User: The target is a NIPSNAP domain-containing protein.

Target sequence: MKALLAASVSLVPLMTPTGALAGDWPMVMGEYWEITGVHLKDGGAFTYAGFLATQWKADQEFAKSKGWIKSYTVLSNVYPRKGEPDLYLLVMTERLPSGPEGEKRGDEYLAWKKKTEAQMQKESGDRFEFREIGSSMLLQELKFK

Starting binder: MNMKAAEFQAAFIMVLLMKATPEEEKELKASLLSVQKSLYRDVTNKELKKEIKKLIKKLESGKESVADVAKQFFTLIQPFMN

Predicted structure:
Amino acid sequence: MKALLAASVSLVPLMTPTGALAGDWPMVMGEYWEITGVHLKDGGAFTYAGFLATQWKADQEFAKSKGWIKSYTVLSNVYPRKGEPDLYLLVMTERLPSGPEGEKRGDEYLAWKKKTEAQMQKESGDRFEFREIGSSMLLQELKFK
Amino acid sequence: MNMKAAEFQAAFIMVLLMKATPEEEKELKASLLSVQKSLYRDVTNKELKKEIKKLIKKLESGKESVADVAKQFFTLIQPFMN
Repeated sequence: MKALLAASVSLVPLMTPTGALAGDWPMVMGEYWEITGVHLKDGGAFTYAGFLATQWKADQEFAKSKGWIKSYTVLSNVYPRKGEPDLYLLVMTERLPSGPEGEKRGDEYLAWKKKTEAQMQKESGDRFEFREIGSSMLLQELKFK
Repeated sequence: MNMKAAEFQAAFIMVLLMKATPEEEKELKASLLSVQKSLYRDVTNKELKKEIKKLIKKLESGKESVADVAKQFFTLIQPFMN
């Protein structure tokens, strides 16, 4: 499996054509948002904040420099209800890569990171001590005409 | 703001303060104050509320570094792990 960026585009949208309401449809299809919910474990806040501020941010800046993503954002859930994540990690892209393009992006990421897939998987698993990854959503922004 | 969100946001501010420029520190001071006031509004424990207010005043006075006040606030609101 290719690195984090390849995994973050796990679903292809199955959108129907707009032909049913052509001309009357008030929206156009916009950018894609990958949203990852994160549940913090007790005592993990400082370490995970450090990871986000350093490694995660650097990863997103690299991806942005390559044109793979347009933006990234971290949202804190200030009043989480039961079962809700504590954080939402947002990554926005203008389009989804093809399978081969995704693999190439993953190879470039690993080369830049100077790590193997096995090392990346182990490091992600080690972070379980501080947080659990919750739901992952791939959403498409709808824009008003 | 609930306690868990305040804990994370205080932690994140502390991390950012480690490498902050003077201008970034001013922005982080404002952020820390916002977190403190938001938690103060929602906390019901009277003793904790009083301690948060002391830290708000300490931050506003400018007599201690933003980093020191952030650490004191984070320590105050951390869950007790015993």

All structures and binding effects discussed here are computed, not measured.

Would you expect A30V and P79K to loosen this binder's hold on the target?

Model: No, they are predicted to tighten it greatly, and this candidate becomes the incumbent. Binder positions 30, in helix 2, and 79, in helix 4, make no lasting target contact before or after, so the contacts don't explain the gain.

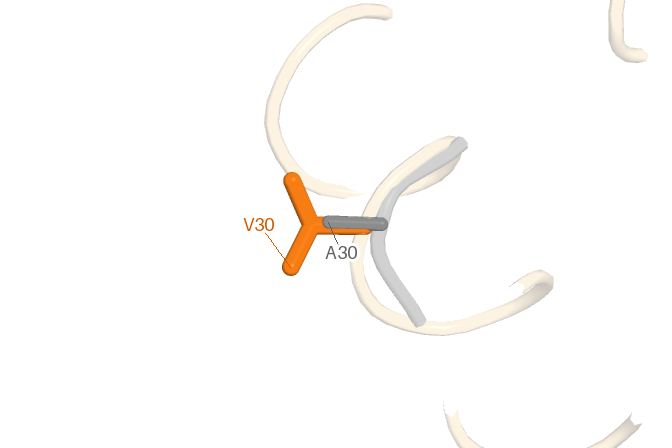
A30V, with the old side chain gray and the new one orange; target residues, blue in close-ups, are too distant to appear. The close-ups each come from a single predicted structure, whose polar contacts are dashed; a bond that most other predictions lack is treated as absent in the text.

User: Explain what E7D and L16K do to the incumbent's binding.

Model: They severely impair predicted binding and are dropped. In binder helix 1, Glu7 rests against target Ala45, which the shorter Asp7 only grazes. Leu16 brushes target Ala53, whereas Lys16 finds no steady partner. Either loss could contribute.

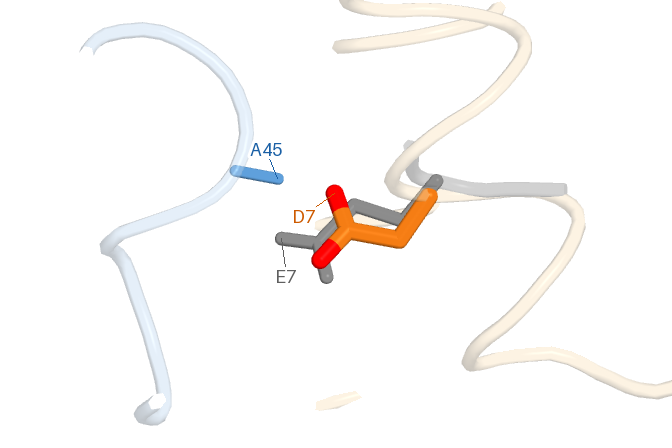
E7D beside target Ala45.

User: What do N2S and F12M do to the binder's affinity?

Model: They raise predicted affinity, and both swaps join the incumbent. In the binder's opening loop, Ser2 keeps Asn2's backbone-to-backbone hydrogen bond with target Val78, gives up contact with target Pro80, and adds a hydrogen bond to the Val78 backbone. In helix 1, Met12 retains Phe12's contact with target Ala49 but not Ala53. The added bond may outweigh the lost packing, though neither swap is tested alone.

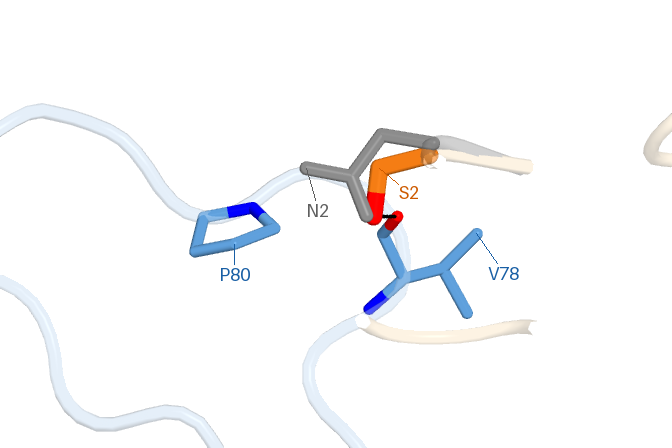
N2S with target Val78 and Pro80.

User: Is the interaction likely to be reinforced by A5I and F74K?

Model: No, it is likely to be badly undermined, so the incumbent stays. Binder Ala5, in helix 1, meets target Val78, and Phe74, in helix 4, meets target Phe46. The candidate cannot be placed reliably. Isoleucine may crowd the target loop, while charged lysine is probably a poor substitute for an aromatic ring.

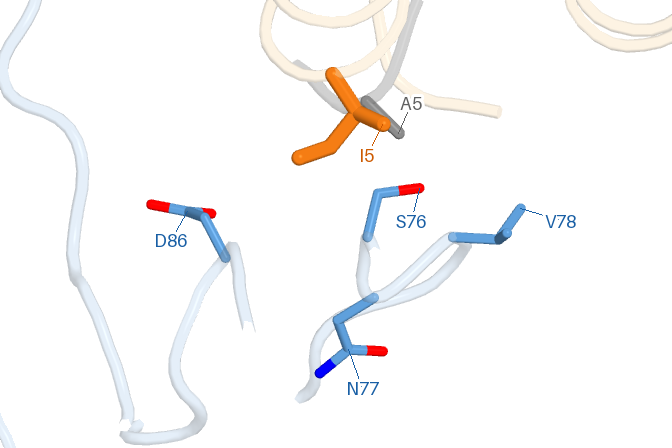
A5I among target Ser76, Asn77, Val78 and Asp86.

User: Tell me whether M1Y and E7I improve affinity.

Model: No, predicted affinity drops sharply, and neither is kept. Binder Tyr1 preserves Met1's contact with target Val78 and backbone hydrogen bond to target Tyr79, but Ile7 hardly reaches target Ala45. Elsewhere, binder Lys4 loses its hydrogen bond and packing with target Leu40, and binder Asp42 its packing with Tyr79, suggesting that the disturbance spreads.

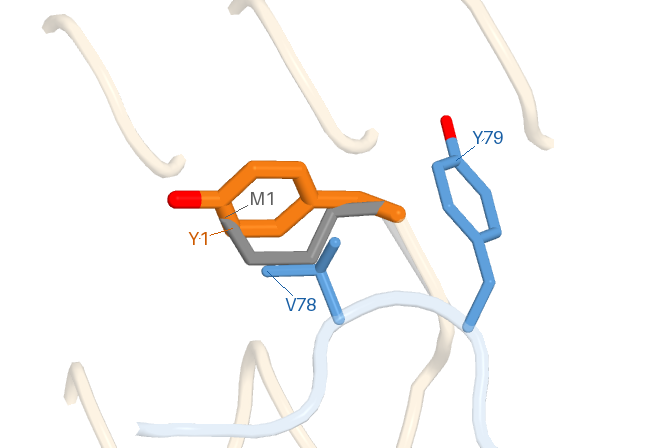
M1Y beside target Val78 and Tyr79.

User: Would you expect A5E and D42W to loosen the hold?

Model: Yes, the modelled hold loosens greatly, and the incumbent stands. No dependable bound arrangement emerges. Glutamate would bring charge where binder Ala5 meets the target's nonpolar Val78. In helix 2, bulky tryptophan may be unable to reproduce Asp42's hydrogen bond to target Tyr79.

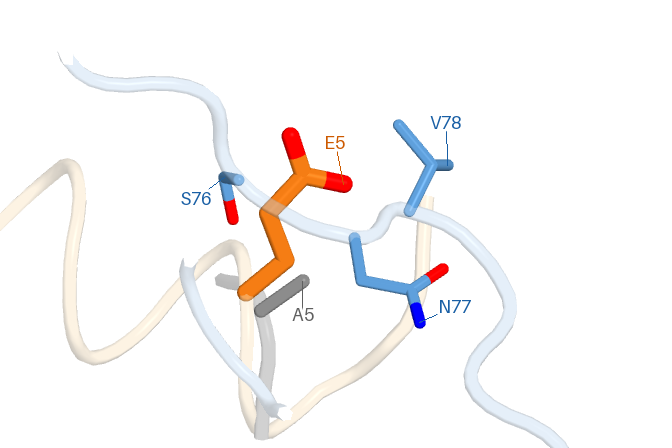
A5E near target Ser76, Asn77 and Val78.

User: Explain what M1K and M12Q do to binding.

Model: They are predicted to impair it heavily and are discarded. Binder Met1 and Met12 lie against target Val78 and Ala49, respectively. The new contacts are uncertain, but both swaps offer more polar side chains to nonpolar partners, a plausible cost.

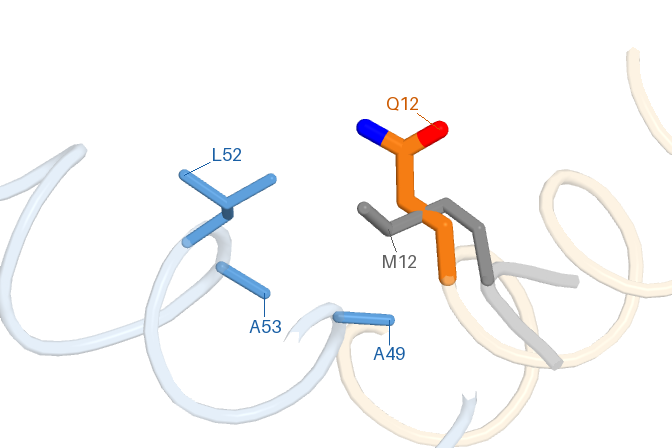
M12Q with target Ala49, Leu52 and Ala53.

User: What do F8N and V15E do to affinity?

Model: They lower computed affinity steeply, so the incumbent remains. In binder helix 1, Phe8 nestles among target Leu40, Ala49, Leu52 and Leu87, while Val15 covers target Phe46, Ala49 and Gly50. The candidate has no trustworthy placement. Small, polar asparagine probably underfills the pocket, and glutamate would put charge on a hydrophobic patch.

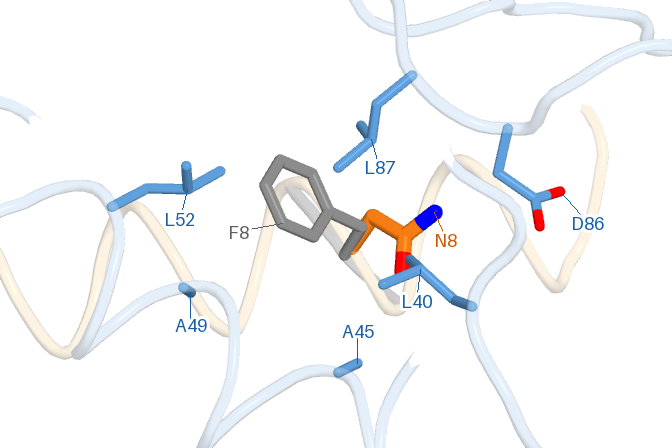
F8N, overlaid on the incumbent's pose, among target Leu40, Ala49, Leu52 and Leu87.

User: Is the interaction likely to be reinforced by S2L and F8W?

Model: No, it is likely to be much weakened, and both are set aside. How this candidate sits is unresolved. Leucine lacks the hydroxyl that binder Ser2 can offer the backbone of target Val78. Tryptophan is aromatic like Phe8, but may be too large for its pocket.

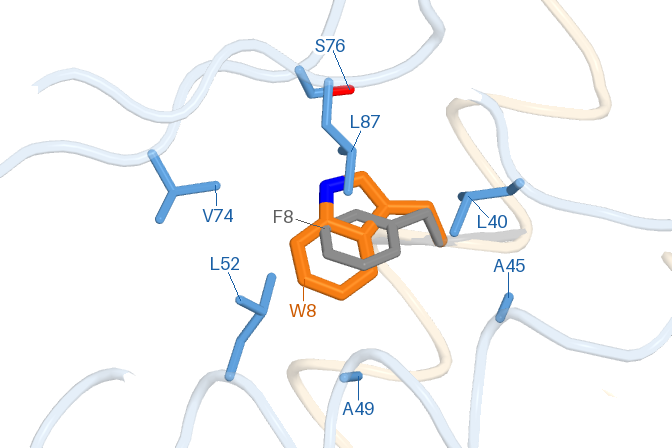
F8W among target Leu40, Ala49, Leu52, Val74 and Leu87.

User: Tell me whether E7R and F74V improve affinity.

Model: No, expected affinity falls a long way, leaving the incumbent in place. With no reliable model of the new complex, the old contacts are the only guide. Arginine reverses the charge of binder Glu7 beside target Ala45, and valine may be too short to reach target Phe46 as Phe74 does.

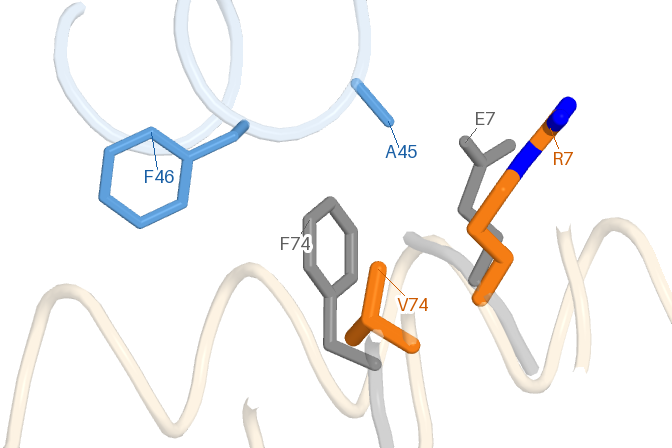
E7R and F74V with target Ala45 and Phe46.

User: Would you expect M1D and V15N to loosen the hold?

Model: Yes, the predicted hold is far looser, and neither carries forward. The binder's position becomes uncertain. Met1 against target Val78 and Val15 against the target helix around Ala49 are both nonpolar pairings, where aspartate and asparagine would probably shed water with little in return.

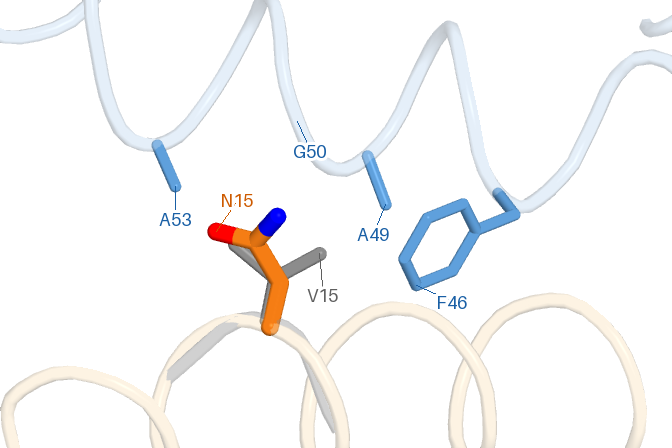
V15N, overlaid on the incumbent's pose, with target Phe46, Ala49, Gly50 and Ala53.

User: Explain what A5Q and E7V do to binding.

Model: They greatly impair modelled binding, so the incumbent is retained. The new contacts cannot be trusted. Glutamine may not fit where binder Ala5 meets target Val78. Valine is shorter than Glu7 and less suited to a helix, which could weaken the contact with target Ala45.

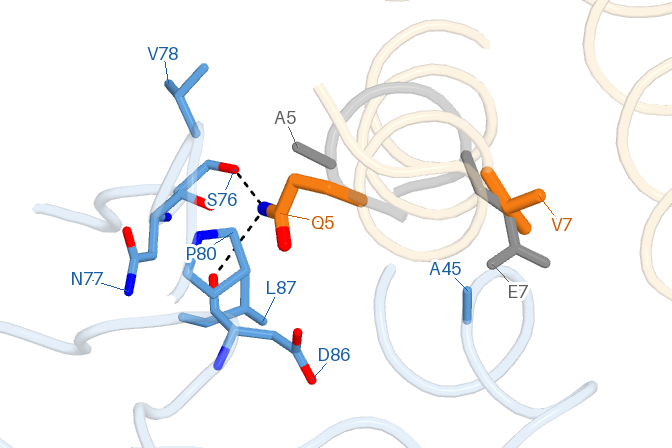
A5Q and E7V with target residues including Ala45, Ser76 and Val78.

User: What do E7D and A11Q do to affinity?

Model: They lower predicted affinity sharply and are left out. No clear binding mode appears. Binder Ala11, in helix 1, tucks against target Ala45 and Phe46, probably leaving little room for glutamine. E7D also featured in an earlier losing candidate, so A11Q cannot take sole blame.

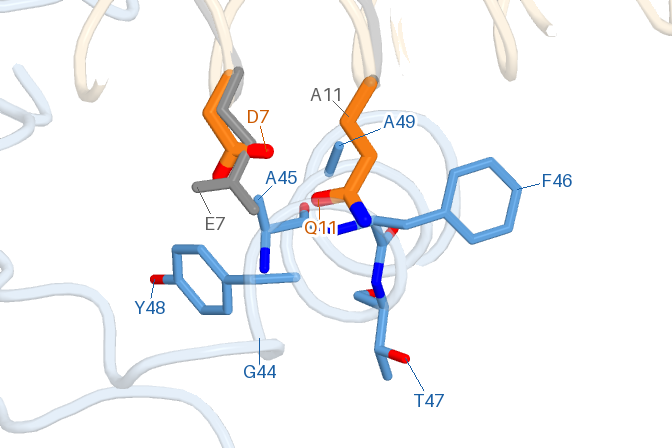
A11Q and E7D, overlaid on the incumbent's pose, along target Gly44 to Ala49.

User: Is the interaction likely to be reinforced by M1R and A5V?

Model: No, it is likely to be strongly undermined, and the incumbent holds. Binder Arg1 keeps the backbone hydrogen bond to target Tyr79 but loses Met1's packing against target Val78. Val5 still touches Val78, yet binder Gln9 no longer rests against target Ser76. The extra bulk at position 5 may nudge helix 1 away.

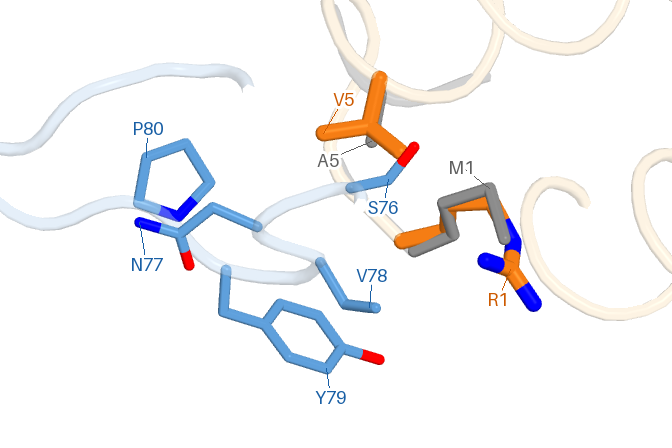
A5V and M1R along target Ser76 to Pro80.

User: Tell me whether A11L and M12L improve affinity.

Model: No, computed affinity drops greatly, and both are passed over. Although the swaps stay nonpolar, the candidate finds no convincing fit. Leucine may overfill binder Ala11's space beside target Ala45 and Phe46, and its branching may suit target Ala49 less well than flexible Met12 does.

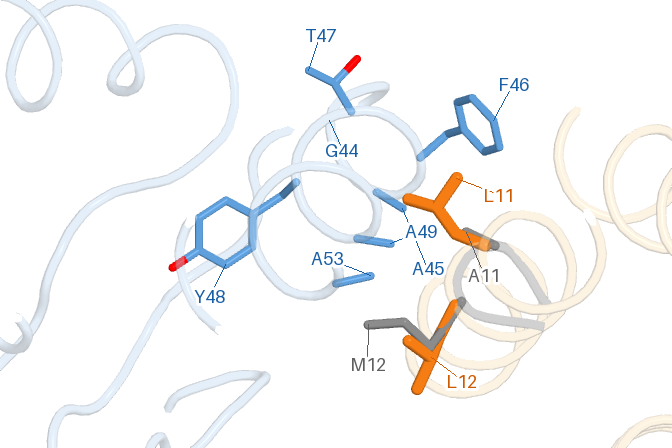
A11L and M12L, overlaid on the incumbent's pose, near target Ala45, Phe46, Ala49 and Ala53.

User: Would you expect A5S and Q9E to loosen the hold?

Model: Yes, it is predicted to loosen, though less drastically, and the incumbent stays. Binder Ser5 keeps alanine's contact with target Val78 and adds a hydrogen bond to target Ser76. Glu9 preserves Gln9's hydrogen bond and packing with Ser76. However, binder Phe74 loses its contact with target Phe46, which may cost more than the new bond gains.

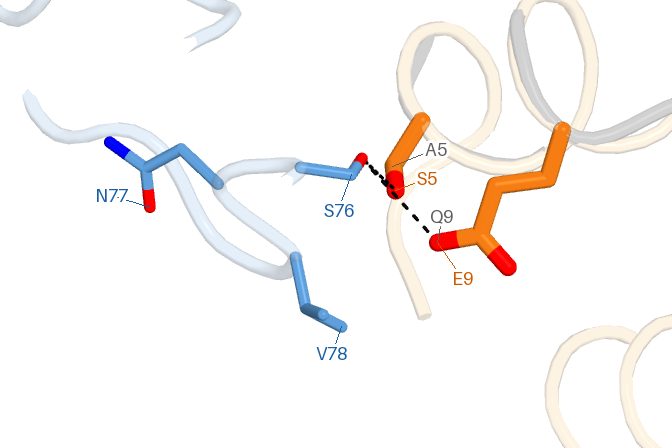
A5S and Q9E beside target Ser76, Asn77 and Val78.

User: Explain what S2N and A5S do to binding.

Model: They severely impair predicted binding, and neither is adopted. Binder Ser5 again bonds to target Ser76. Asn2 regains target Pro80 and keeps the backbone pairing with target Val78, but loses Ser2's additional hydrogen bond. Since A5S fares worse here than with Q9E, Ser2 may well matter.

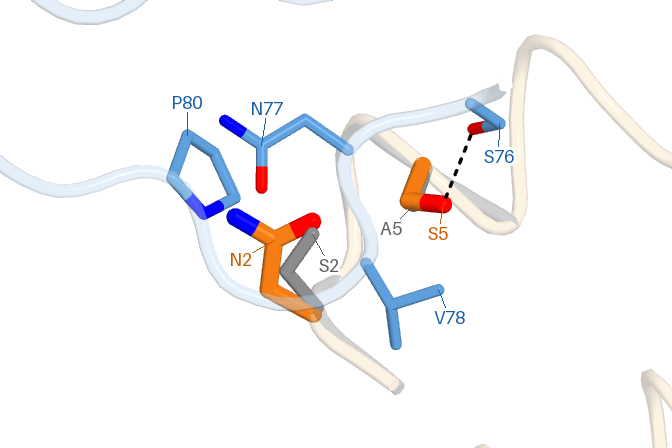
S2N and A5S with target Ser76, Asn77, Val78 and Pro80.

User: What do F8M and D42A do to affinity?

Model: They lower expected affinity greatly, so the incumbent is unchanged. Binder Met8 keeps Phe8's contacts with target Leu40, Ala49 and Leu87, but trades Leu52 for Ala45. Ala42 loses Asp42's hydrogen bond to target Tyr79 and only skims that residue. A less snug pocket fit and the missing bond could both contribute.

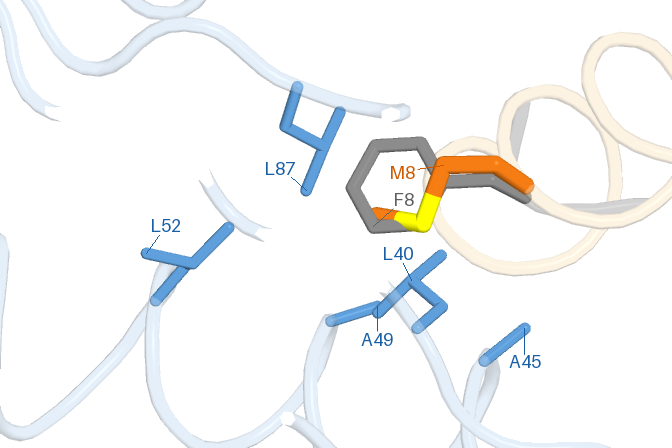
F8M among target Leu40, Ala45, Ala49, Leu52 and Leu87.

User: Which design is best overall?

Model: The incumbent carrying N2S, F12M, A30V and P79K, which is predicted to bind far better than the start.

Final binder: MSMKAAEFQAAMIMVLLMKATPEEEKELKVSLLSVQKSLYRDVTNKELKKEIKKLIKKLESGKESVADVAKQFFTLIQKFMN

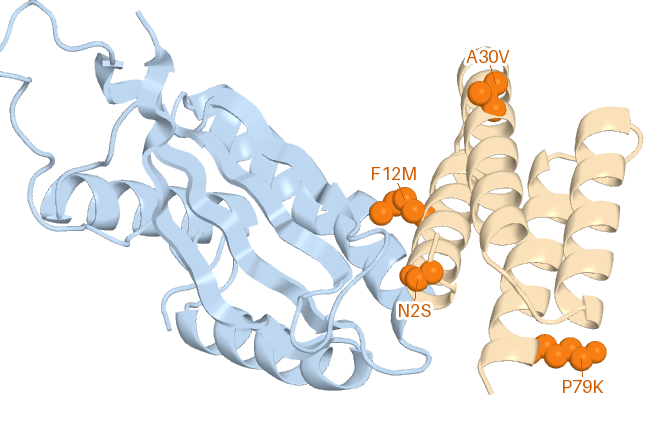
The final complex, with the target pale blue, the binder pale orange and side chains that differ from the start as orange spheres.

User: What does this target want from a binder?

Model: The predictions favor a closely fitted, largely nonpolar face on binder helix 1: Phe8 in the pocket of target Leu40, Ala49, Leu52 and Leu87, small alanines at 5 and 11, and Met12 against target Ala49. Binder Met14, Val15 and aromatic Phe74 cover target Phe46, while Met1 covers target Val78.

Around that face, they favor polar links: binder Ser2 to the backbone of target Val78, Gln9 to target Ser76, Asp42 to target Tyr79, and Lys4 to the target's Leu40 backbone and, through a salt bridge, Asp86. Binder Glu7 is best left against target Ala45.

Because the swaps come in pairs, each position's preference is an inference. Taken together, the predictions argue against enlarging binder positions 5 or 11, replacing Phe8 or Glu7, and putting polar or charged side chains at 1, 12, 15 or 74.